Student: The target is pyrroloquinoline quinone biosynthesis protein D from Hyphomicrobiales.

Target sequence: MRPERITITPQCRPCLPRHVRLRFDDLRGTPIVLAPEKVLWPDEISAAILRLCDGTSSVAEIAAELARTYAAPVEEIETDILAFLQDWSDRLLINVNTDHRVSKARS

Starting nanobody, numbered sequentially along the chain: QVQLVESGGGLVQPGGRLRLSCAASGFTDNNYAAQWYRQSPGTERELVAAISPSGIMTDYGDSVKGRFTISRDNAKTTVYLEMNSLKPEDTATYYCSANYNDRLYWGRGTQVTVSS

In silico complex, binder last:
């Protein structure tokens, strides 16, 4: 039986895994993501989302910050962020902490 | 094959308006982010505006904020840049770019010249 898919929720606290690095490509003047077996070219807004994925901010908190930055409704921004992070989580390009406390009873 | 084709550039007087279009073809859906960049001779390329796939999130370079508006029409697979209050320093080649399926695509550019 395969492990269940991790569903990204507003309470998740996303971060980049150690093997995934967000950088700036000076030659192209654009964001770049380096992973062990591939290179990805995220857009500027996706890169802004990733910069806020520090393992301590929840998706809801990131959406609130970006709603101020982009002057847009927080609910719509949250929907976009959830879709983006779900795709990256499914591809093992983002880790999430779905529990604000480490639960040792979960097993 | 993915293609981005810019149009709408030209010669305009200071204080004038232009609307640039970036027609995308070869995408199988609208799950692409898009940007406008510009470059003048002897300068580095700079970000002018960016828009998320849904169109909800937009961002602007400081020099154009309040004067330029990026938008998209996903039914037409087209991204726009509405340029108002144009200044001579806005003179540049404007490039559309898109991020689709982890790749970055570029158009060939369209020239905007602001001169009296």
């Amino acid at each position: 039986m395969r492990p269940e898919r991790i569903t990204i929720t507003p309470q998740c606290r996303p971060c980049l895994p150690r093997h995934v690095r967000l950088r700036f490509d000076d030659l192209r003047g654009t964001p770049i993501v380096l992973a062990p077996e591939k290179v990805l070219w995220p857009d500027e807004i996706s890169a802004a989302i990733l910069r806020l994925c520090d393992g301590t901010s929840s998706v809801a908190e990131i959406a609130a910050e970006l709603a101020r930055t982009y002057a847009a409704p927080v609910e719509e921004i949250e929907t976009d962020i959830l879709a983006f992070l779900q795709d990256w989580s499914d591809r093992l390009l983002i880790n999430v902490n779905t529990d604000h406390r480490v639960s040792k009873a979960r097993s | 094959q993915v293609q981005l084709v810019e149009s709408g550039g030209g010669l305009v007087q200071p204080g004038g308006r232009l609307r640039l279009s970036c027609a995308a073809s070869g995408f199988t859906d609208n799950n692409y982010a898009a940007q406008w960049y510009r470059q003048s001779p002897g300068t580095e390329r700079e970000l002018v505006a960016a828009i998320s796939p849904s169109g909800i999130m937009t961002d602007y370079g400081d020099s154009v904020k309040g004067r330029f508006t990026i938008s998209r029409d996903n039914a037409k697979t087209t991204v726009y840049l509405e340029m108002n209050s144009l200044k001579p320093e806005d003179t540049a080649t404007y490039y559309c770019s898109a991020n689709y399926n982890d790749r970055l695509y570029w158009g060939r550019g369209t020239q905007v010249t602001v001169s009296s």

Tutor: Every structure and every effect on binding here is a computed estimate, untested by experiment.

Student: The binder's I51, in CDR2, only grazes the target's I45. With I51->V, would you predict a stronger or weaker binder?

Tutor: Weaker, so the starting sequence remains the working design. The mutant has no reliable modeled placement on the target, which the loss of such a faint contact doesn't explain.

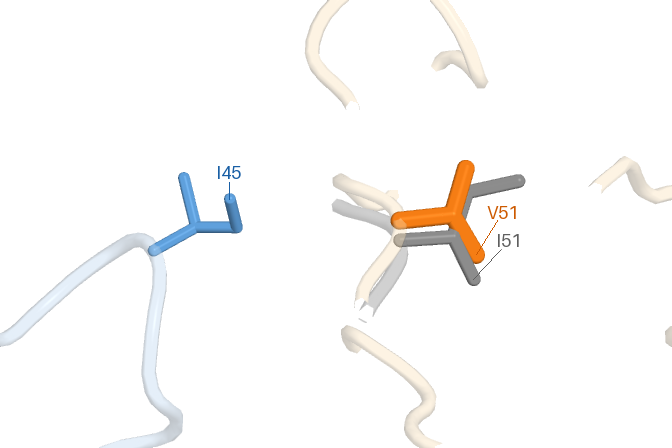
I51->V beside the target's I45, with the old side chain gray, the new one orange and target residues blue. Only one of the repeated predictions is pictured each time, with dashes for its possible hydrogen bonds; only those that persist from model to model count as bonds in the text.

Student: In CDR3, N99 hydrogen-bonds to the backbone of the target's W41 and P42 and rests on its D43. Would N99->T outcompete the working design?

Tutor: Yes, it is predicted to, and it becomes the working design. Threonine packs against the target's P42 and D43 without those hydrogen bonds. The binder's Q35 now also reaches the target's D43 and E44, bonding to the E44 backbone, so the benefit may come from a closer fit nearby.

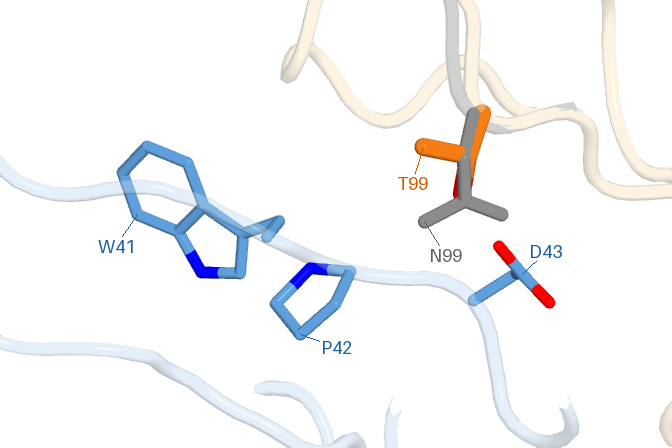
N99->T with the target's W41, P42 and D43.

Student: Framework L47 lies against the target's E44, S54 in CDR2 hydrogen-bonds to its D80, and T99 covers its P42 and D43. D102 in CDR3 packs on the target's L40, pairs backbones with its W41 and forms a salt bridge with its R91. Would you keep or drop L47->I + S54->R + T99->K + D102->Y?

Tutor: Drop it; predicted binding suffers badly. Yet new contacts abound: R54 forms salt bridges with the target's E76 and D80, K99 bonds to its T30 and P42, and Y102 reaches its F84, D87 and W88. The bridge to the target's R91 and the contacts of the binder's Q35 are lost, which may outweigh all that, though no single substitution can be blamed.

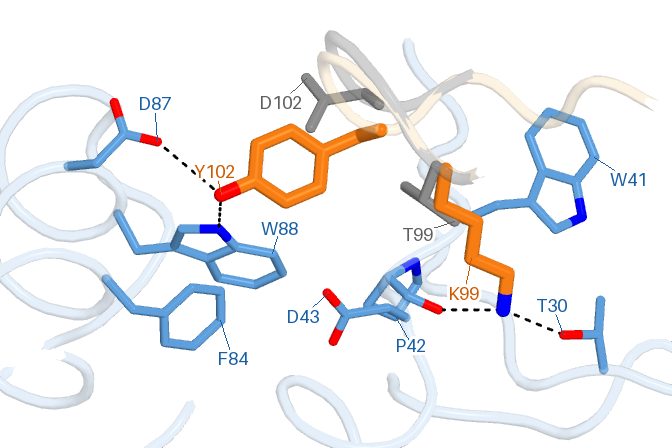
D102->Y and T99->K with the target's T30, W41, P42, D43, F84, D87 and W88.

Student: R103 in CDR3 has no lasting contact with the target. Assume R103->V is introduced. Is binding predicted to drop?

Tutor: Yes, it is, and the working design stays. Valine makes no lasting contact either, so the interface offers no explanation.

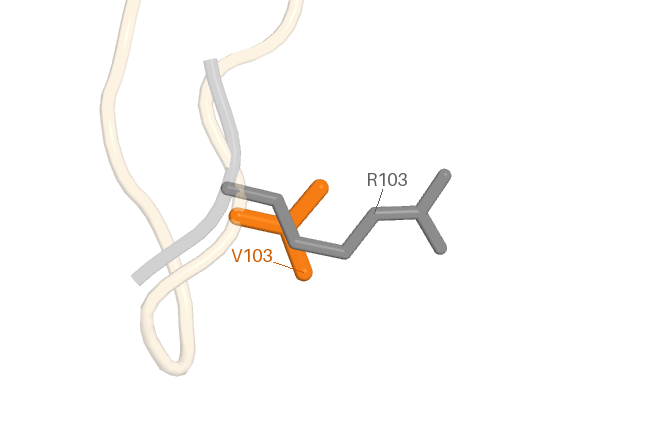
R103->V, with no target residue near enough to draw.

Student: Back to I51 and its light touch on the target's I45. Should I51->P bind more strongly or more weakly?

Tutor: More strongly, by prediction, and it is carried forward. Proline still only brushes I45, but its neighbors shift. The binder's A50 moves from the target's I45 to E44, S52 settles on I45, and M57 trades the target's D80 for L66, a better partner for a hydrophobic side chain. Proline restricts the backbone, so it may act by reshaping CDR2.

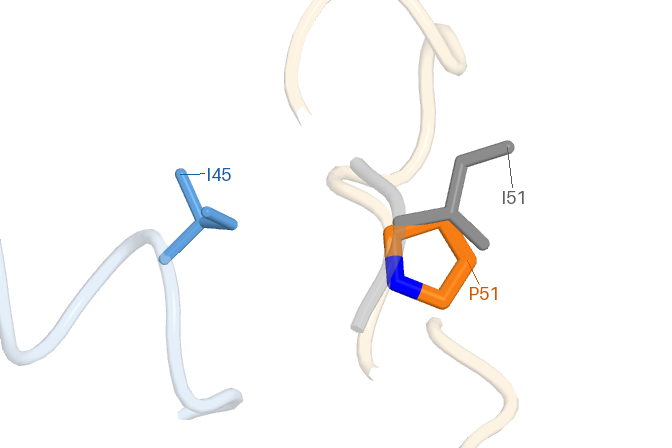
I51->P beside the target's I45.

Student: T99 now bonds to the backbone of the target's W41 and packs on its P42 and D43. Would the reversal, T99->N, outcompete the working design?

Tutor: Probably not; they are predicted to be evenly matched, so T99 stays. Asparagine regains the bond to the target's P42, while the binder's Q35 loses its bond to the target's E44 backbone. The two may cancel, and threonine's earlier advantage seems to depend on its surroundings.

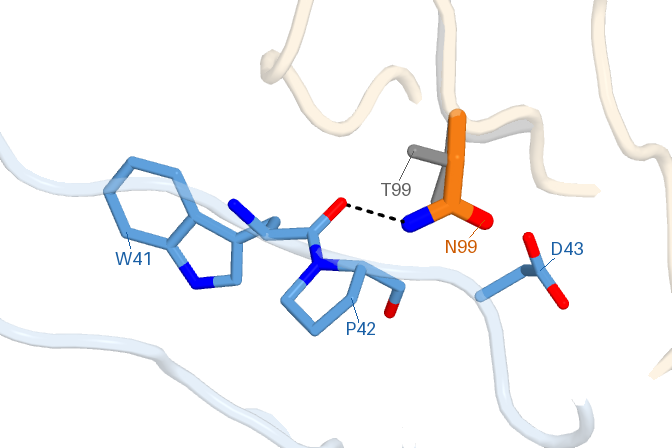
T99->N with the target's W41, P42 and D43.

Student: P53 in CDR2 skims the target's D43, T99 sits on its W41 to D43 stretch, R103 now grazes its W41, and L104 in CDR3 packs against its R28, T30 and W41. Keep or drop P53->R + T99->N + R103->F + L104->M?

Tutor: Keep it; predicted binding improves, and all four enter the working design. R53 forms a salt bridge with the target's D43, N99 bonds to its W41 and P42 backbone, F103 hardly touches its W41, and M104 covers its T30 and W41. The new charge pair is a tempting explanation, but this mutant cannot separate the contributions.

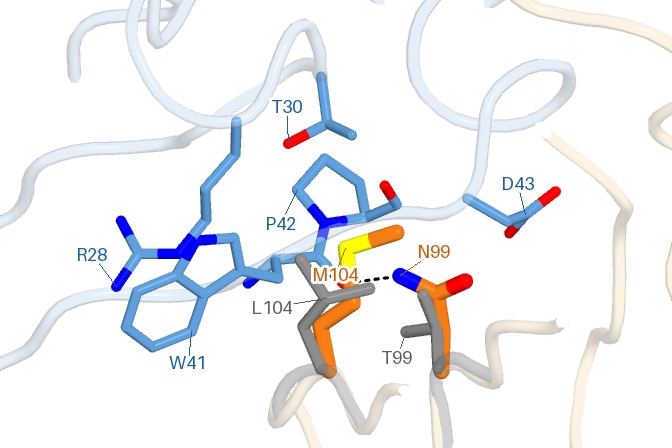
T99->N and L104->M with the target's R28, T30, W41, P42 and D43.

Student: Take F103, at the edge of the target's W41. With F103->V, is binding predicted to fall?

Tutor: No, it is predicted to stay level, and F103 remains. Valine touches W41 just as lightly, so the aromatic ring probably adds little directly.

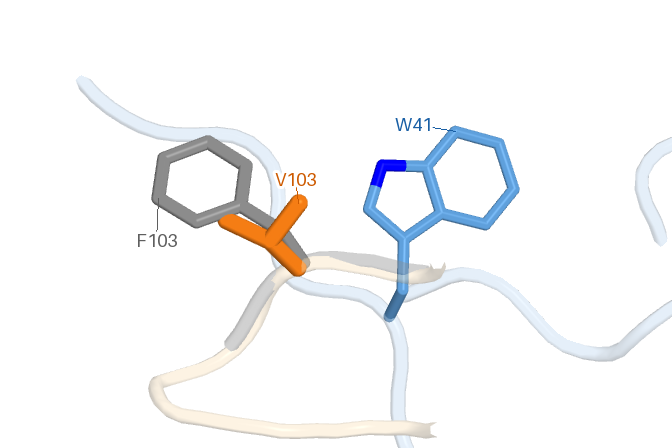
F103->V beside the target's W41.

Student: R53 has that salt bridge with the target's D43. Does R53->L give a stronger or weaker predicted binder?

Tutor: Neither; it is comparable, so R53 stays. Leucine makes no stable target contact, which suggests the bridge is dispensable. Charge pairs exposed to water often yield little net benefit.

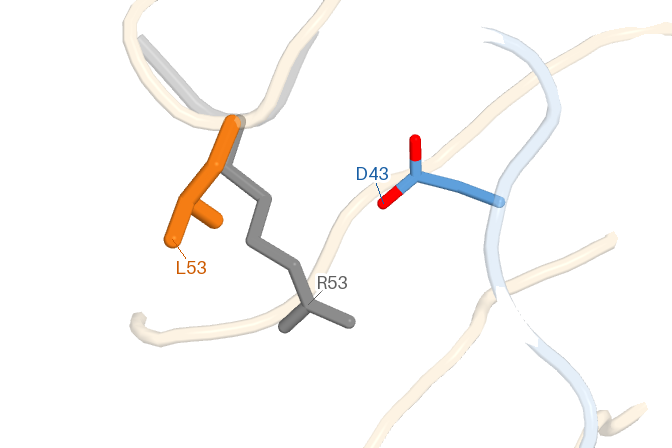
R53->L near the target's D43.

Student: L47 contacts the target's E44, S52 in CDR2 its I45, and R53 its D43. D102 holds the target's L40 and W41 and here pairs with both its K38 and R91. Would L47->M + S52->L + R53->K + D102->A outcompete the working design?

Tutor: No, it is predicted to lose by a wide margin. The nanobody sits differently, with L52 against the target's D80, K53 against its E76, and M47 and A102 out of steady contact. Removing the aspartate may release CDR3, but the other substitutions could contribute too.

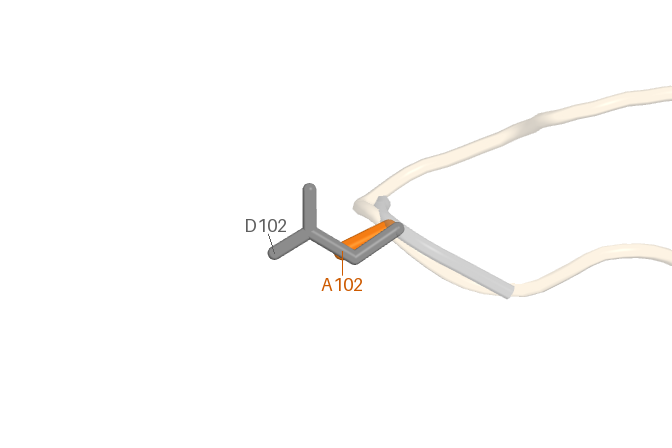
D102->A, with the old binder overlaid on the mutant's pose and no target residue near enough to draw.

Student: M104 lies against the target's T30 and W41. Would you keep or drop M104->R?

Tutor: Keep it; binding is predicted to improve, making this the working design. Arginine preserves that packing and adds a hydrogen bond to the target's P42 backbone and a salt bridge with its E44. The binder's Q35 also bonds to E44, and the binder's D59 is no longer close to that like charge, though it leaves the target's Y70. Arginine probably fits because its long stem packs while its positive tip reaches the acid.

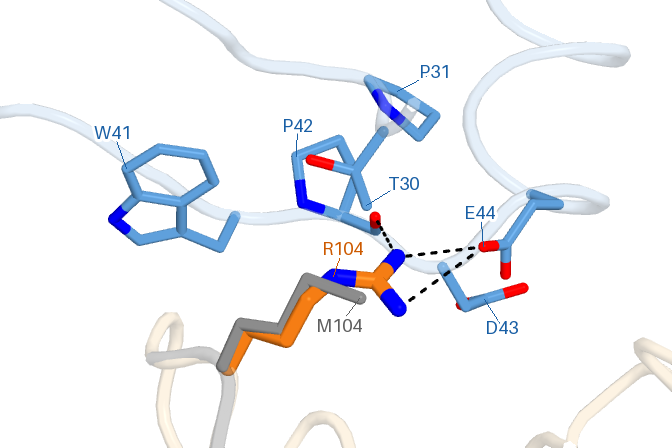
M104->R with the target's T30, P31 and W41 to E44.

Student: L47 packs on the target's E44, P51 brushes its D43 and I45, D102 grips its L40, W41 and R91, and F103 skims its W41. Suppose L47->M + P51->L + D102->V + F103->R. Is binding predicted to drop?

Tutor: Yes, so none is retained. M47 still meets the target's E44, and L51 and R103 remain marginal. V102 keeps the backbone pairing and packs on the target's L40, W88 and R91, but cannot form a salt bridge. The binder's A50 and M57 also lose the target's E44 and L66, respectively. Either the missing charge or the looser CDR2 could be responsible.

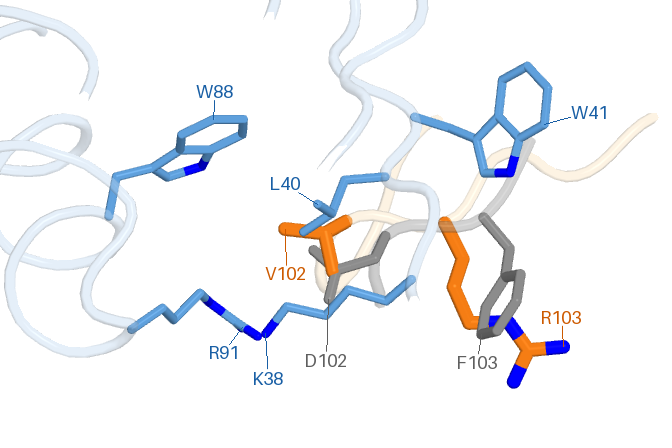
D102->V and F103->R with the target's K38, L40, W41, W88 and R91.

Student: L47, D102 and F103 have those same contacts, and S52 rests on the target's I45. Would you call L47->Q + S52->N + D102->G + F103->Y stronger or weaker?

Tutor: Weaker in the prediction, so it is set aside. The binding orientation changes: N52 hydrogen-bonds to the target's D80, and the other three have no persistent contact. Glycine removes the charge and makes the backbone more flexible, which might unseat CDR3, but its effect isn't isolated.

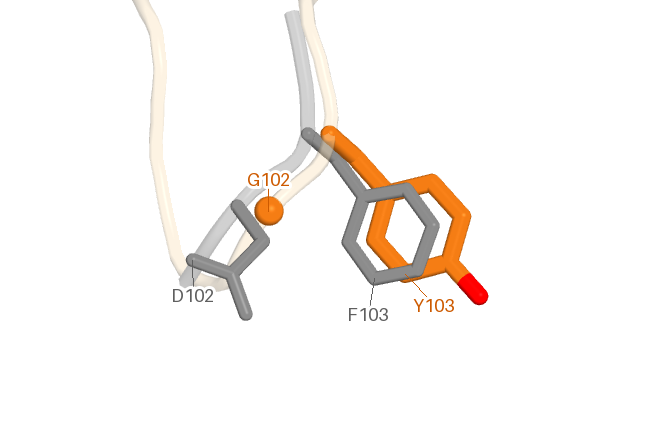
D102->G and F103->Y, with the old binder overlaid on the mutant's pose and no target residue near enough to draw.

Student: R104 packs on the target's T30 and W41, bonds to its P42 backbone and pairs with its E44. Would R104->Y outcompete the working design?

Tutor: No, it is expected to lose, and R104 stays. Tyrosine packs on the target's R28, T30 and W41 but makes neither polar link. The binder's Q35 also lets go of the target's E44, and Y37 of its T30. The ring seems to cover the surface while disturbing its neighbors.

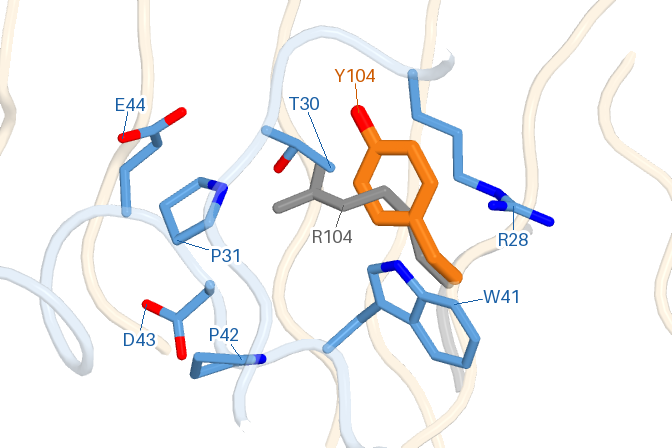
R104->Y with the target's R28, T30, P31 and W41 to E44.

Student: In CDR1, the binder's N30 has no regular target contact and A33 packs on the target's D43. P51 brushes the target's D43 and I45, and R104 spans its T30, W41, P42 and E44. Keep or drop N30->G + A33->G + P51->I + R104->L?

Tutor: Either way; predicted binding doesn't shift, so the working design stands. G30, G33 and I51 touch little or nothing, and L104 packs on the target's R28, T30 and W41 without a salt bridge. The binder's A50, D59 and N99 gain packing on the target's I45, Y70 and P42, respectively, which may compensate. Arginine at 104 therefore looks helpful but not indispensable.

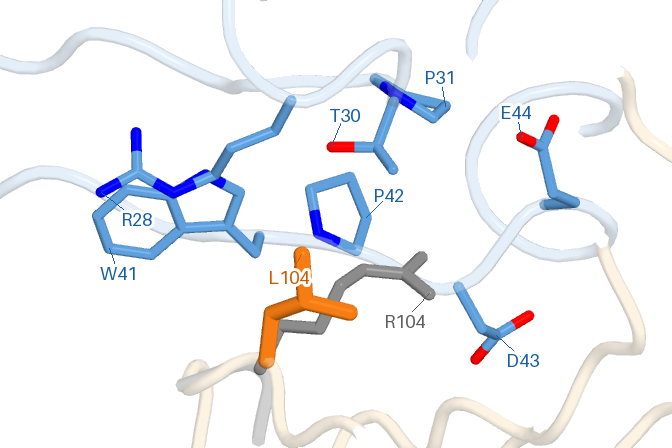
R104->L with the target's R28, T30, P31 and W41 to E44.

Student: Consider P51 alone, barely meeting the target's D43 and I45. Is P51->L predicted to reduce binding?

Tutor: No, it should stay level, and P51 is kept. Leucine grazes the target's I45. The binder's A50 moves from the target's E44 to I45 and D59 gains its Y70, while R53 loses its bridge and I56 loses the target's P73. These trades may balance, so proline's rigidity is apparently not required in this background.

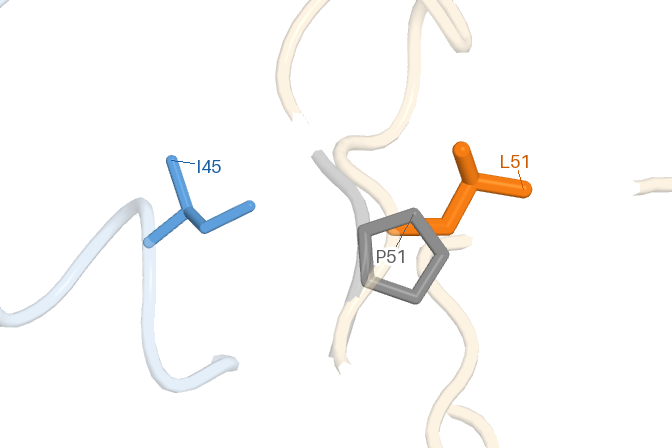
P51->L beside the target's I45.

Student: L47 and R104 both contact the target's E44, N99 bonds to its W41 and P42 backbone, and D102 holds its L40, W41 and R91. Is L47->N + N99->S + D102->E + R104->T predicted to be stronger or weaker?

Tutor: Much weaker, and it is discarded. No dependable bound arrangement emerges, so there are no new contacts to interpret. Changing three CDR3 contact residues together may remove too much support. Glutamate keeps the charge at 102, but this mutant can't show whether it would serve alone.

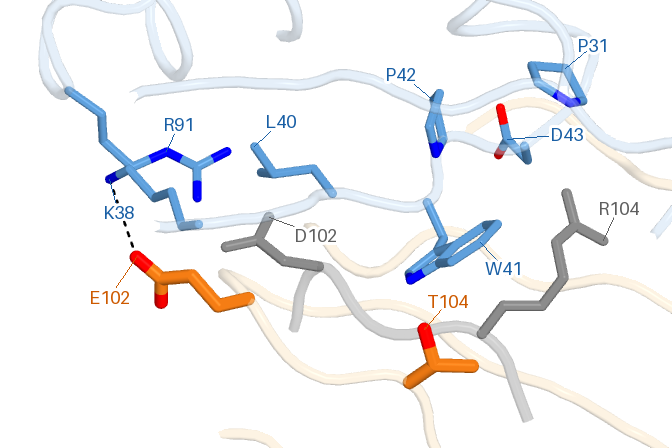
R104->T and D102->E with the target's P31, K38, L40 to D43 and R91.

Student: D102 packs on the target's L40, pairs with its W41 backbone and bridges to its R91. Would D102->V by itself outcompete the working design?

Tutor: No, it is predicted to lose heavily, with no trustworthy pose, so D102 stays. This isolates the position and suggests that the negative charge facing the target's R91 helps seat CDR3. Valine did hold a pose alongside three other substitutions, with a smaller predicted loss, so the size of the penalty depends on context.

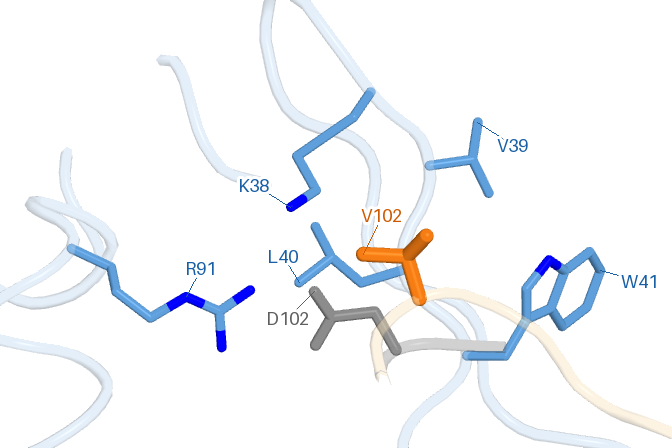
D102->V, overlaid on the working design's pose, with the target's K38 to W41 and R91.

Student: S54 hydrogen-bonds to the target's D80. Would you keep or drop S54->K?

Tutor: Either would do; predicted binding is unchanged, and S54 remains. Lysine forms a salt bridge with D80, but immobilizing a long side chain and stripping water from its charge may cancel the benefit.

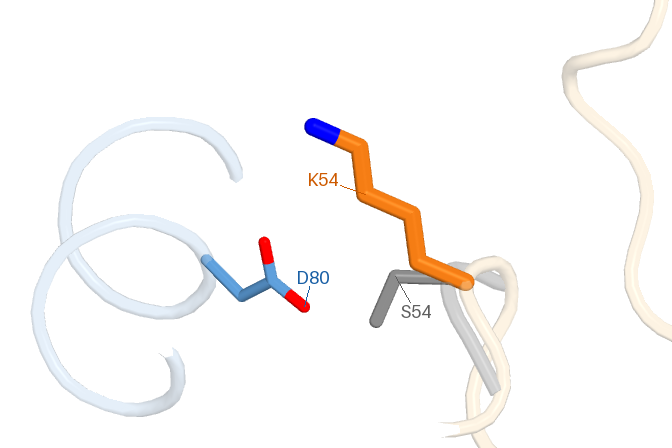
S54->K beside the target's D80.

Student: Which design comes out best overall?

Tutor: The working design established by M104->R, which is predicted to bind far better than the start and has a confidently modeled interface. Its net changes are I51->P + P53->R + R103->F + L104->R.

Final sequence: QVQLVESGGGLVQPGGRLRLSCAASGFTDNNYAAQWYRQSPGTERELVAAPSRSGIMTDYGDSVKGRFTISRDNAKTTVYLEMNSLKPEDTATYYCSANYNDFRYWGRGTQVTVSS

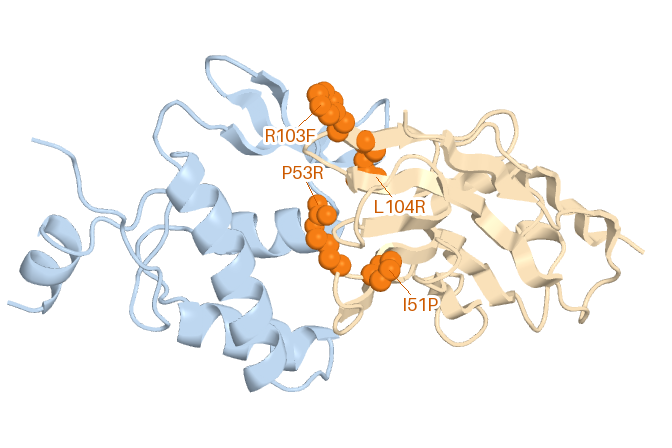
The whole final complex, with the target pale blue, the binder pale orange and side chains that differ from the start as orange spheres.

Student: What does this target want from a binder?

Tutor: The predictions favor a CDR3 fastened along the target's L40 to E44. That means aspartate at binder position 102, pairing backbones with the target's W41 and charges with its R91. At 99, asparagine or threonine can bond to the target's backbone. At 104, arginine is favored because it packs on the target's T30 and W41 while reaching its E44, which the binder's Q35, Y37 and L47 also surround.

In CDR2, the models retain hydrophobic M57 against the target's I45, L66, Y70 and I77, though it is never varied here. Proline or leucine suits 51, and serine suffices at 54. Salt bridges from 53 or 54 to the target's D43 or D80 bring no clear predicted gain.

The predictions argue against valine at 51, tyrosine at 104 and, above all, replacing D102: every mutant that does so fares worse, although only valine is examined alone.